# Editing a minibinder against the copper chaperone PCu(A)C

The binder covered a surface made mostly of two loops on PCu(A)C, a copper chaperone from Thermaceae. One offered a leucine, leucine, proline, glycine and serine stretch, and the other mixed nonpolar and polar side chains with accessible backbone. Nothing was assayed: all structures and effects on binding were computed.

Target sequence: MHRIVGWMLALSLSPLGLAHSLKIENAWVRLLPGSTTAAYMTLINPALEEVKIVGVSSPIAARVSLHTTSSTEPMGHGEMTGMKPLDSLTIPPKGRLELKPGGIHLMLEGLKQPLKLGQKVRLVLRFADGDTQALEATVRNQ

Starting binder, 77 residues: MKKEMREKLRELLEKYFPDYKIKIYESYLDQIPKITVKEFYELLKENAEEELKQAGNSDEKIKEFFEKYEELVKEEQ

The predicted pose of the binder on its target:
Amino acid sequence: MHRIVGWMLALSLSPLGLAHSLKIENAWVRLLPGSTTAAYMTLINPALEEVKIVGVSSPIAARVSLHTTSSTEPMGHGEMTGMKPLDSLTIPPKGRLELKPGGIHLMLEGLKQPLKLGQKVRLVLRFADGDTQALEATVRNQ
Amino acid sequence: MKKEMREKLRELLEKYFPDYKIKIYESYLDQIPKITVKEFYELLKENAEEELKQAGNSDEKIKEFFEKYEELVKEEQ
């Protein structure tokens, strides 16, 4: 009778208390003509504290900024939707924020090279406390 | 986009934009080949005035660009 003593590698998943780390889902960059485009994603805050994004950057763009496209007009008229800059994005405790076409988005400006469908784009979020979080977005037509 | 319309569009864009922007436009057209001249105009025009200014075009040249583009849209119809 041989007793098998298995060494259980107890991977300690002790949290380091990344209270403001966001879960990011469905991050993508729209393929558009020209040197300006948009990125979209779902931002999920699992923490008990609010998270505030104050900036974004990417190596593929000269500038990344926070914008919203307001379409508060009730009718389906072809009226121009306003695009306006945002100073920050706030995700409430245990909450989420969706960046989507026709709403809140990241604007990437000064693309010097064409984007390709399926290309991976690095984005770096900057938080109000000075921390950063990197993510990867996929170039899609929609 | 029909071949002859794409050639006319390329010739128009080349008059107003530097090579690196033309490469971006051509890359888009290669990847979305069924897009019409009119549909491409609707995507382009959101930022085109600012991009034309950045390329060094005068207000008169910018007006000329949009007038010539509208002619291509009509020709395609």

Binder helix 2 lay across both target loops, around Pro33 and Pro114, while helix 3 met target Pro33 and Ser35. Each mutant was compared with the reference, meaning the best design so far. All edited residues belonged to the binder.

## 1. Y25F and E51D

Tyr25 had rested on target Pro33 and Gly34, and Glu51 had hydrogen-bonded to target Ser35. Under these edits, predicted affinity went up, and the mutant became the reference. Phe25 kept only Pro33, and Asp51 had no stable contact. Binder Ile24 newly reached target Pro33, and binder Tyr28 hydrogen-bonded to target Asn141, which may have outweighed the losses.

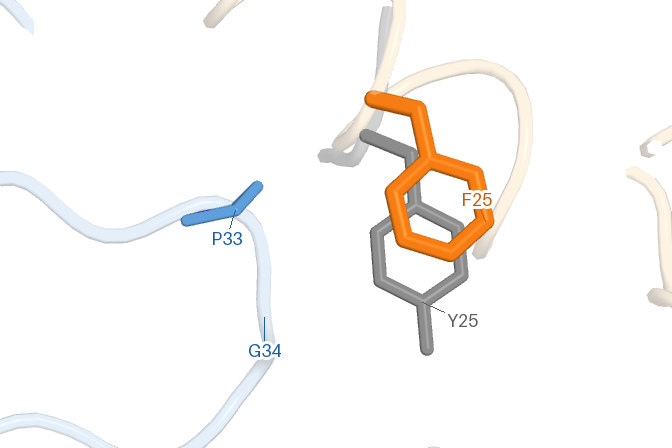
Y25F beside target Pro33 and Gly34, with the old side chain gray, the new one orange and target residues blue. Each close-up shows one of several predicted models, with close polar atoms joined by dashes; only those that persist from model to model count as bonds in the text.

## 2. I24T, Y28W and I32V

Ile24 had touched target Pro33 and Gly34, Tyr28 target Leu31 through Pro33 and Asn141, and Ile32 target Leu31 and Asn141. With these edits on the binder, predicted binding fell far below the reference. No reliable pose emerged, so contacts could not explain the fall.

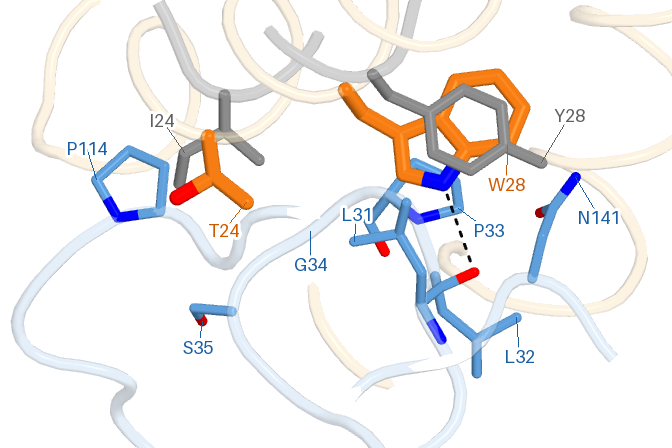
Y28W and I24T near target Leu31 through Ser35, Pro114 and Asn141.

## 3. Y28F, Q31W and I32W

Tyr28 and Ile32 had both met target Leu31 and Asn141, while Gln31 had hydrogen-bonded to the backbone of target Leu115 and Leu117. The mutant showed far poorer predicted binding. Its placement was uncertain; lost polar groups or crowding by the tryptophans were possible causes.

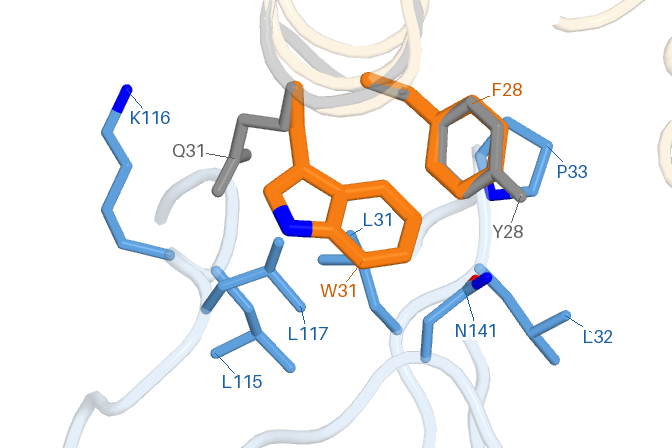
Q31W and Y28F, overlaid on the reference pose, near target Leu31, Leu115, Leu117 and Asn141.

## 4. E11K, I24F and F25Y

Glu11 had lacked a stable target contact, Ile24 had touched target Pro33 and Gly34, and Phe25 only Pro33. Grafting these edits onto the reference improved its modelled grip, and all were carried forward. Phe24 spanned target Gly34, Ser35, Leu111, Gln113 and Pro114, and binder Lys23 gained contacts with the last two. Lys11 made no lasting contact, and Tyr25 kept target Pro33. A ring bridging both loops plausibly helped, though this mutant did not isolate it.

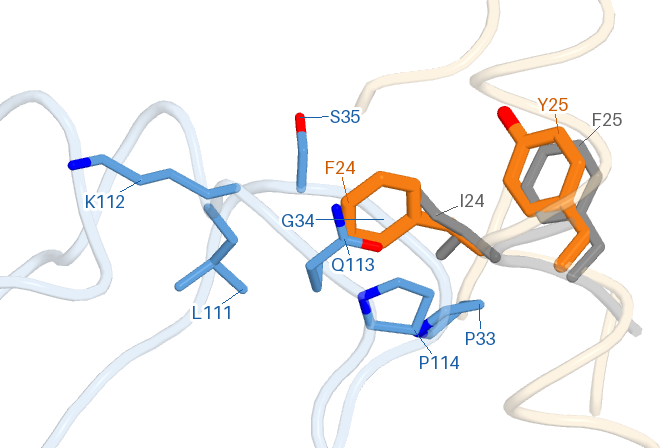
I24F and F25Y with target Pro33 through Ser35 and Leu111 through Pro114.

## 5. K23F and F40M

Lys23 had hydrogen-bonded to target Gln113 and leaned on Pro114; Phe40 had covered target Pro33. Where these edits were made, predicted affinity dropped sharply. Met40 kept that proline, and Phe23 extended to target Gly34 and Ser35, but binder Phe24 lost target Leu111. The adjacent rings may have competed for space, although F40M could also have contributed.

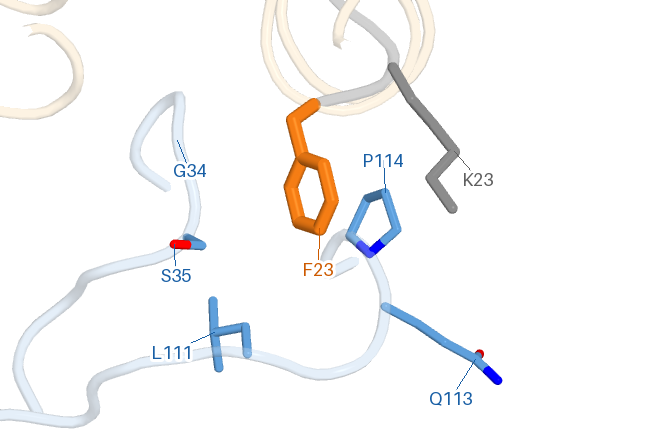
K23F near target Gly34, Ser35, Gln113 and Pro114.

## 6. Q31N

Gln31, at the end of helix 2, had touched target Leu31 and Lys116 alongside its backbone hydrogen bonds. The predicted effect of Q31N was weaker binding. Asn31 still bonded to target Leu115 and Leu117 but lost Lys116, and binder Ile32 lost target Leu31. Despite new contacts elsewhere, the shorter amide probably made its bonds at a cost in packing.

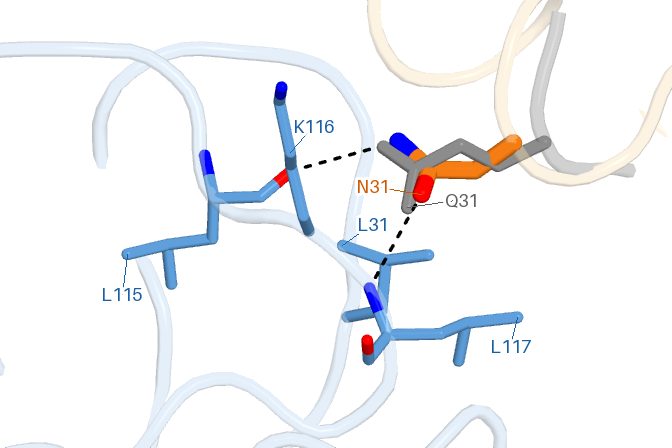
Q31N beside target Leu31 and Leu115 through Leu117.

## 7. N57K

Asn57, in a binder loop, had made no persistent target contact. Under N57K, predicted affinity rose, and this mutant became the reference. Lys57 made none either. Binder Glu46 gained a salt bridge to target Arg30, binder Leu43 reached target Leu32, and binder Tyr25 reached target Gly34, while binder Lys21 lost target Ser35. The benefit appeared indirect, by a route the contacts did not reveal.

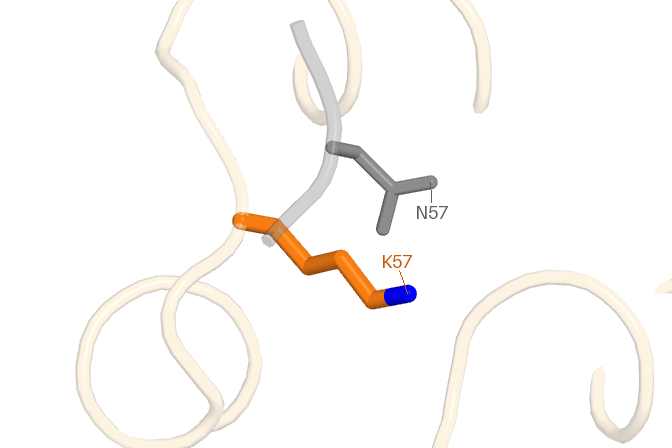
N57K, with no target residue near enough to be drawn.

## 8. Y28F and E46R

Tyr28 had hydrogen-bonded to target Asn141, and Glu46 had paired with target Arg30. These edits put computed binding far below the reference. Phe28 retained the ring packing without the hydrogen bond, and Arg46 only grazed target Thr81. The missing hydroxyl and a positive charge near target Arg30 were both plausible penalties.

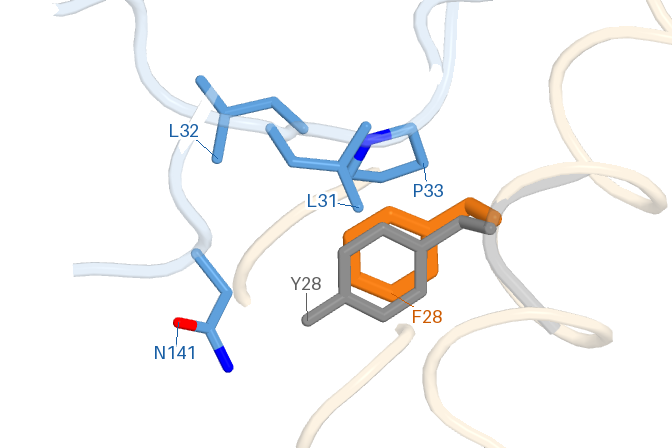
Y28F against target Leu31, Leu32, Pro33 and Asn141.

## 9. Y25Q and L43S

Tyr25 had covered target Pro33 and Gly34, and Leu43, on helix 3, target Leu32 and Pro33. The mutant showed much poorer predicted binding and could not be placed with confidence. The polar replacements probably stripped away the nonpolar cover around that proline.

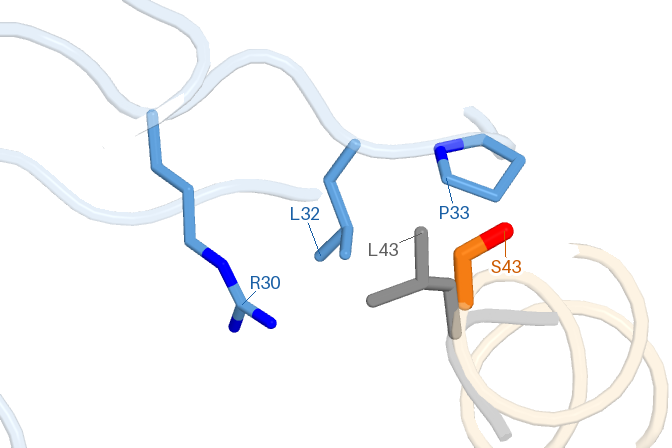
L43S, overlaid on the reference pose, near target Arg30, Leu32 and Pro33.

## 10. Y25F, Y28W and E46S

Both tyrosines had flanked target Pro33, and Glu46 had met target Arg30 and Leu32. Grafting on these edits loosened the reference's modelled grip. Trp28 kept its packing and hydrogen-bonded to the backbone of target Leu31 in place of Asn141. Phe25 lost target Gly34, and Ser46 had no stable partner. The missing salt bridge may have contributed.

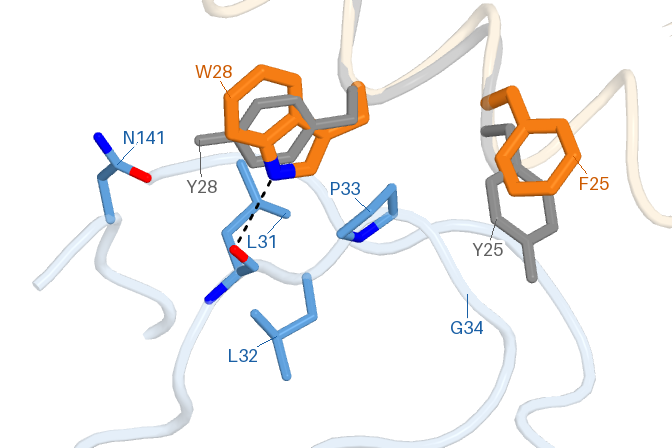
Y28W and Y25F with target Leu31 through Gly34 and Asn141.

## 11. Y25M and Q31V

Tyr25 had lain against target Pro33 and Gly34, and Gln31 had bonded to the target backbone. Where these edits were made, computed affinity fell steeply. Met25 merely brushed target Pro33, and Val31 touched target Leu31 and Leu117 without hydrogen bonds. Nonpolar contact alone apparently could not replace the ring and the amide together.

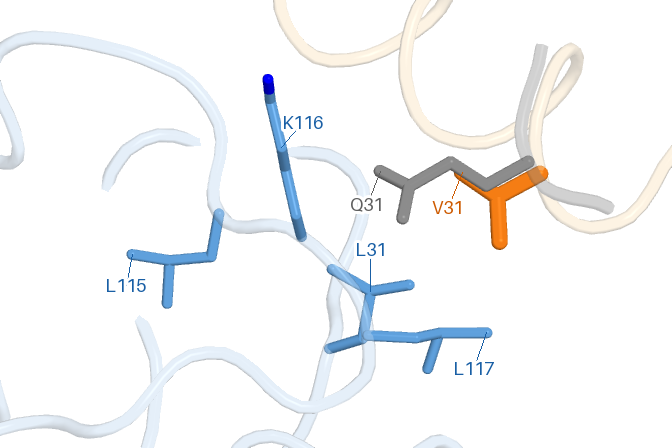
Q31V near target Leu31, Leu115, Lys116 and Leu117.

## 12. K23R and L43F

Lys23 had rested on target Pro114, and Leu43 on target Leu32 and Pro33. The expected effect was much weaker binding. Phe43 kept the same partners, but Arg23 scarcely reached its proline, and hydrogen bonds to target Asn141 and Ser35 disappeared. Extra bulk may have shifted the helices.

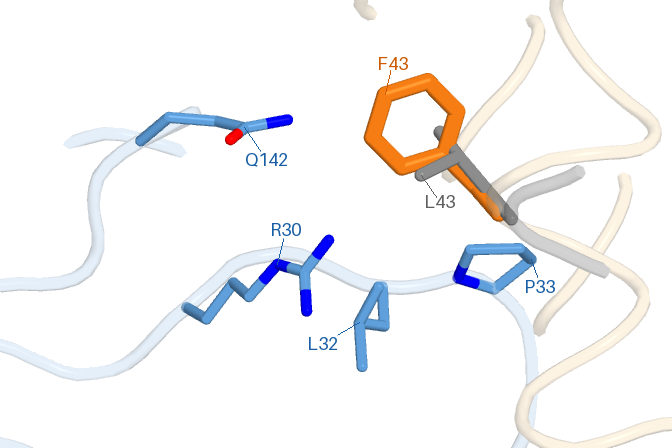
L43F beside target Arg30, Leu32, Pro33 and Gln142.

## 13. K21Q and F24N

Lys21 had only skimmed target Ser35, whereas Phe24 had bridged both loops. Under these edits, predicted affinity went far down. Gln21 had no lasting contact, and Asn24 engaged only target Gly34, bonding to its backbone. Losing the bridge seemed the likelier cause.

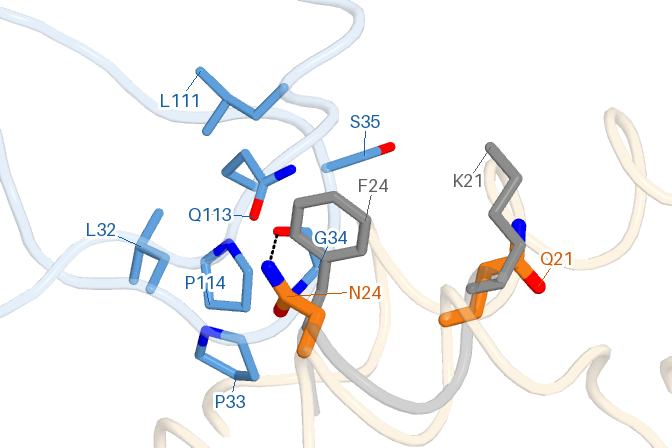
F24N and K21Q near target Gly34, Ser35, Leu111, Gln113 and Pro114.

## 14. F24M

Phe24 had contacted target Gly34, Ser35, Leu111, Gln113 and Pro114. With F24M on the binder, predicted binding was down against the reference. Met24 reached the same residues, although binder Lys23 lost target Pro114 and binder Asn47 lost target Gly34. A flat, rigid ring probably filled this space better than a flexible chain.

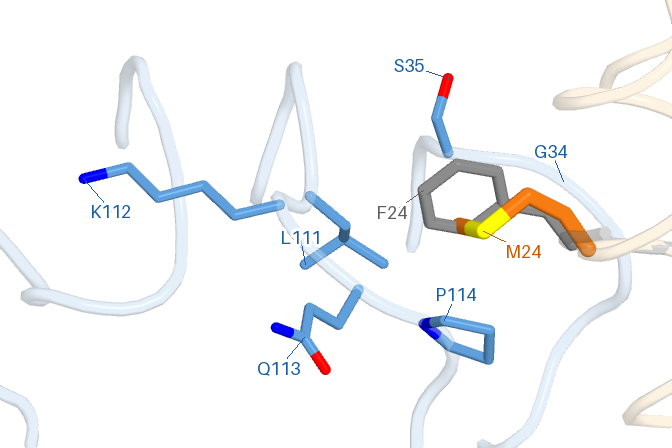
F24M with target Gly34, Ser35 and Leu111 through Pro114.

## 15. K23L, F40K and L43G

Lys23 had touched target Pro114, while Phe40 and Leu43 had shared target Pro33. The mutant showed far poorer computed binding, with no dependable pose. A charge in a nonpolar cluster and a glycine within helix 3 could each have disrupted packing.

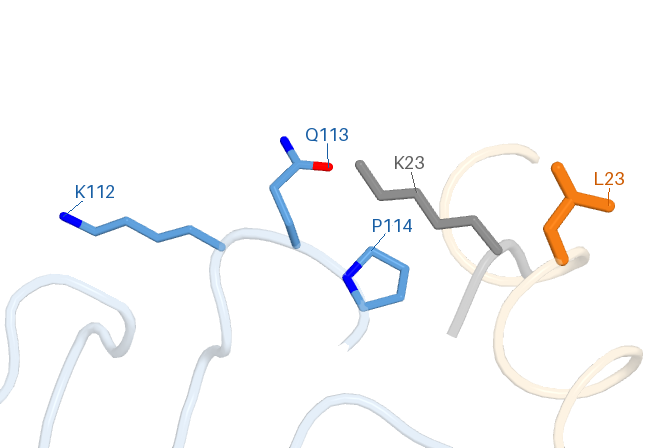
K23L, overlaid on the reference pose, beside target Lys112, Gln113 and Pro114.

## 16. Q31K, L43S and E46S

Gln31 had bonded to target Leu115 and Leu117, Leu43 had covered target Leu32 and Pro33, and Glu46 had paired with target Arg30. Grafting on these edits greatly loosened the predicted grip. The pose was unresolved, perhaps because several anchors were removed at once.

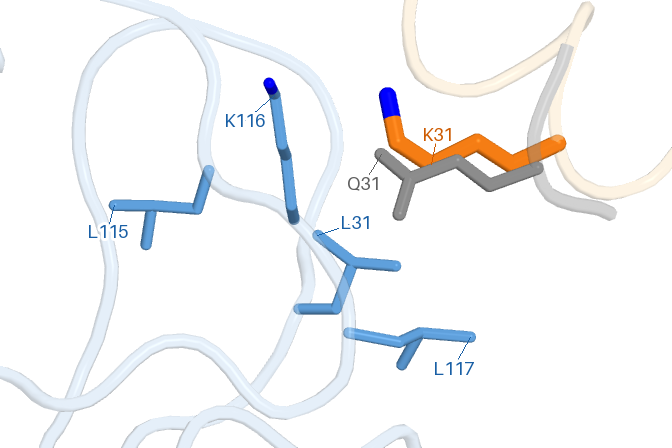
Q31K near target Leu31 and Leu115 through Leu117.

## 17. K23L, D51L and D59K

Lys23 had touched target Pro114, and Asp51 had hydrogen-bonded to target Ser35 in this reference; Asp59, on helix 4, had no regular partner. Where these edits were made, predicted affinity slid a long way. Leu23 grazed the proline, Leu51 and Lys59 made no stable contact, and the salt bridge to target Arg30 vanished. Helix 3 may have become less well seated.

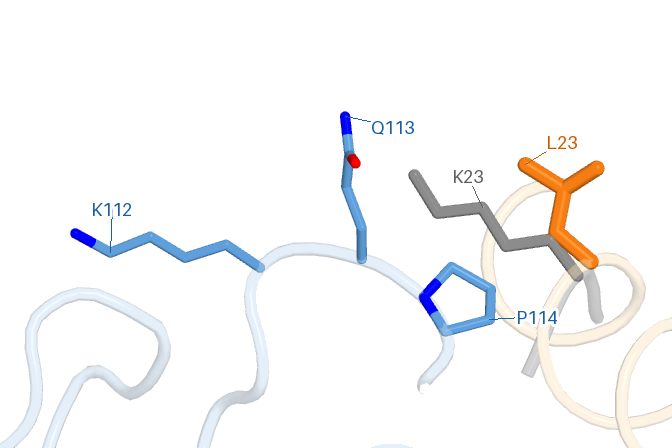
K23L with target Lys112, Gln113 and Pro114.

## 18. D19P, S27Y and K57F

Ser27 had sat against target Pro114, while Asp19 and Lys57 had no persistent contacts. The predicted effect was far weaker binding. Tyr27 added target Leu115, but binder Tyr28 lost its bond to target Asn141; Pro19 and Phe57 remained unengaged. Crowding at position 27, proline in helix 2 or the loss of Lys57 could each have been responsible.

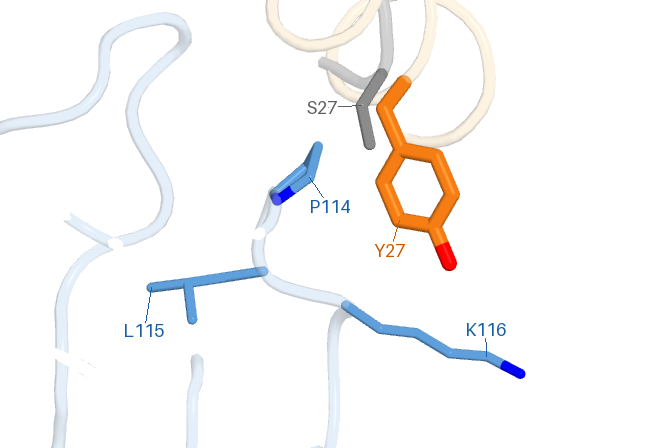
S27Y beside target Pro114, Leu115 and Lys116.

## The best design and what the target favored

Mutant 7 was the best overall, with predicted binding far better than the start. It carried E11K, I24F, E51D and N57K, position 25 having returned to tyrosine.

Final sequence: MKKEMREKLRKLLEKYFPDYKIKFYESYLDQIPKITVKEFYELLKENAEEDLKQAGKSDEKIKEFFEKYEELVKEEQ

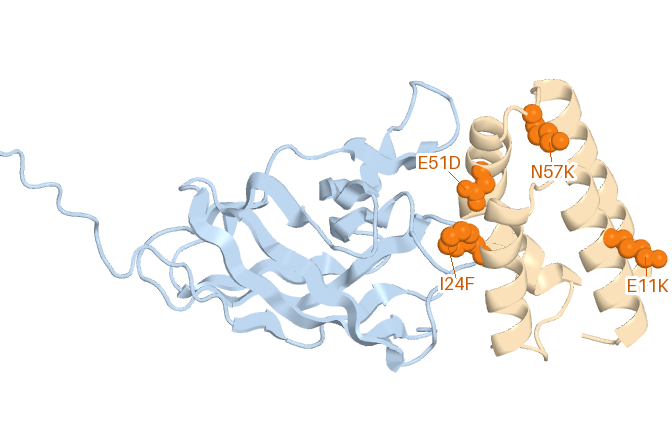
The final complex, with the target pale blue, the binder pale orange and side chains that differ from the start as orange spheres.

On binder helix 2, the predictions favored an aromatic Phe24 bridging the two loops and a Gln31 amide bonding to the backbone of target Leu115 and Leu117. Single edits supported both, and also favored lysine over asparagine at position 57, outside the interface.

Evidence elsewhere came from combined edits. It favored enclosing target Pro33 with binder Tyr25, Tyr28, Phe40 and Leu43, with phenylalanine also tolerated at 25. Around that nonpolar core, the preferred design linked binder Tyr28, Glu46 and Asp51 to target Asn141, Arg30 and Ser35 respectively, and kept binder Lys23 and a small Ser27 against target Pro114. The predictions argued against small polar or charged residues in the core, added bulk at 23, 27 or 43, and removal of the amide at 31 or the acid at 46.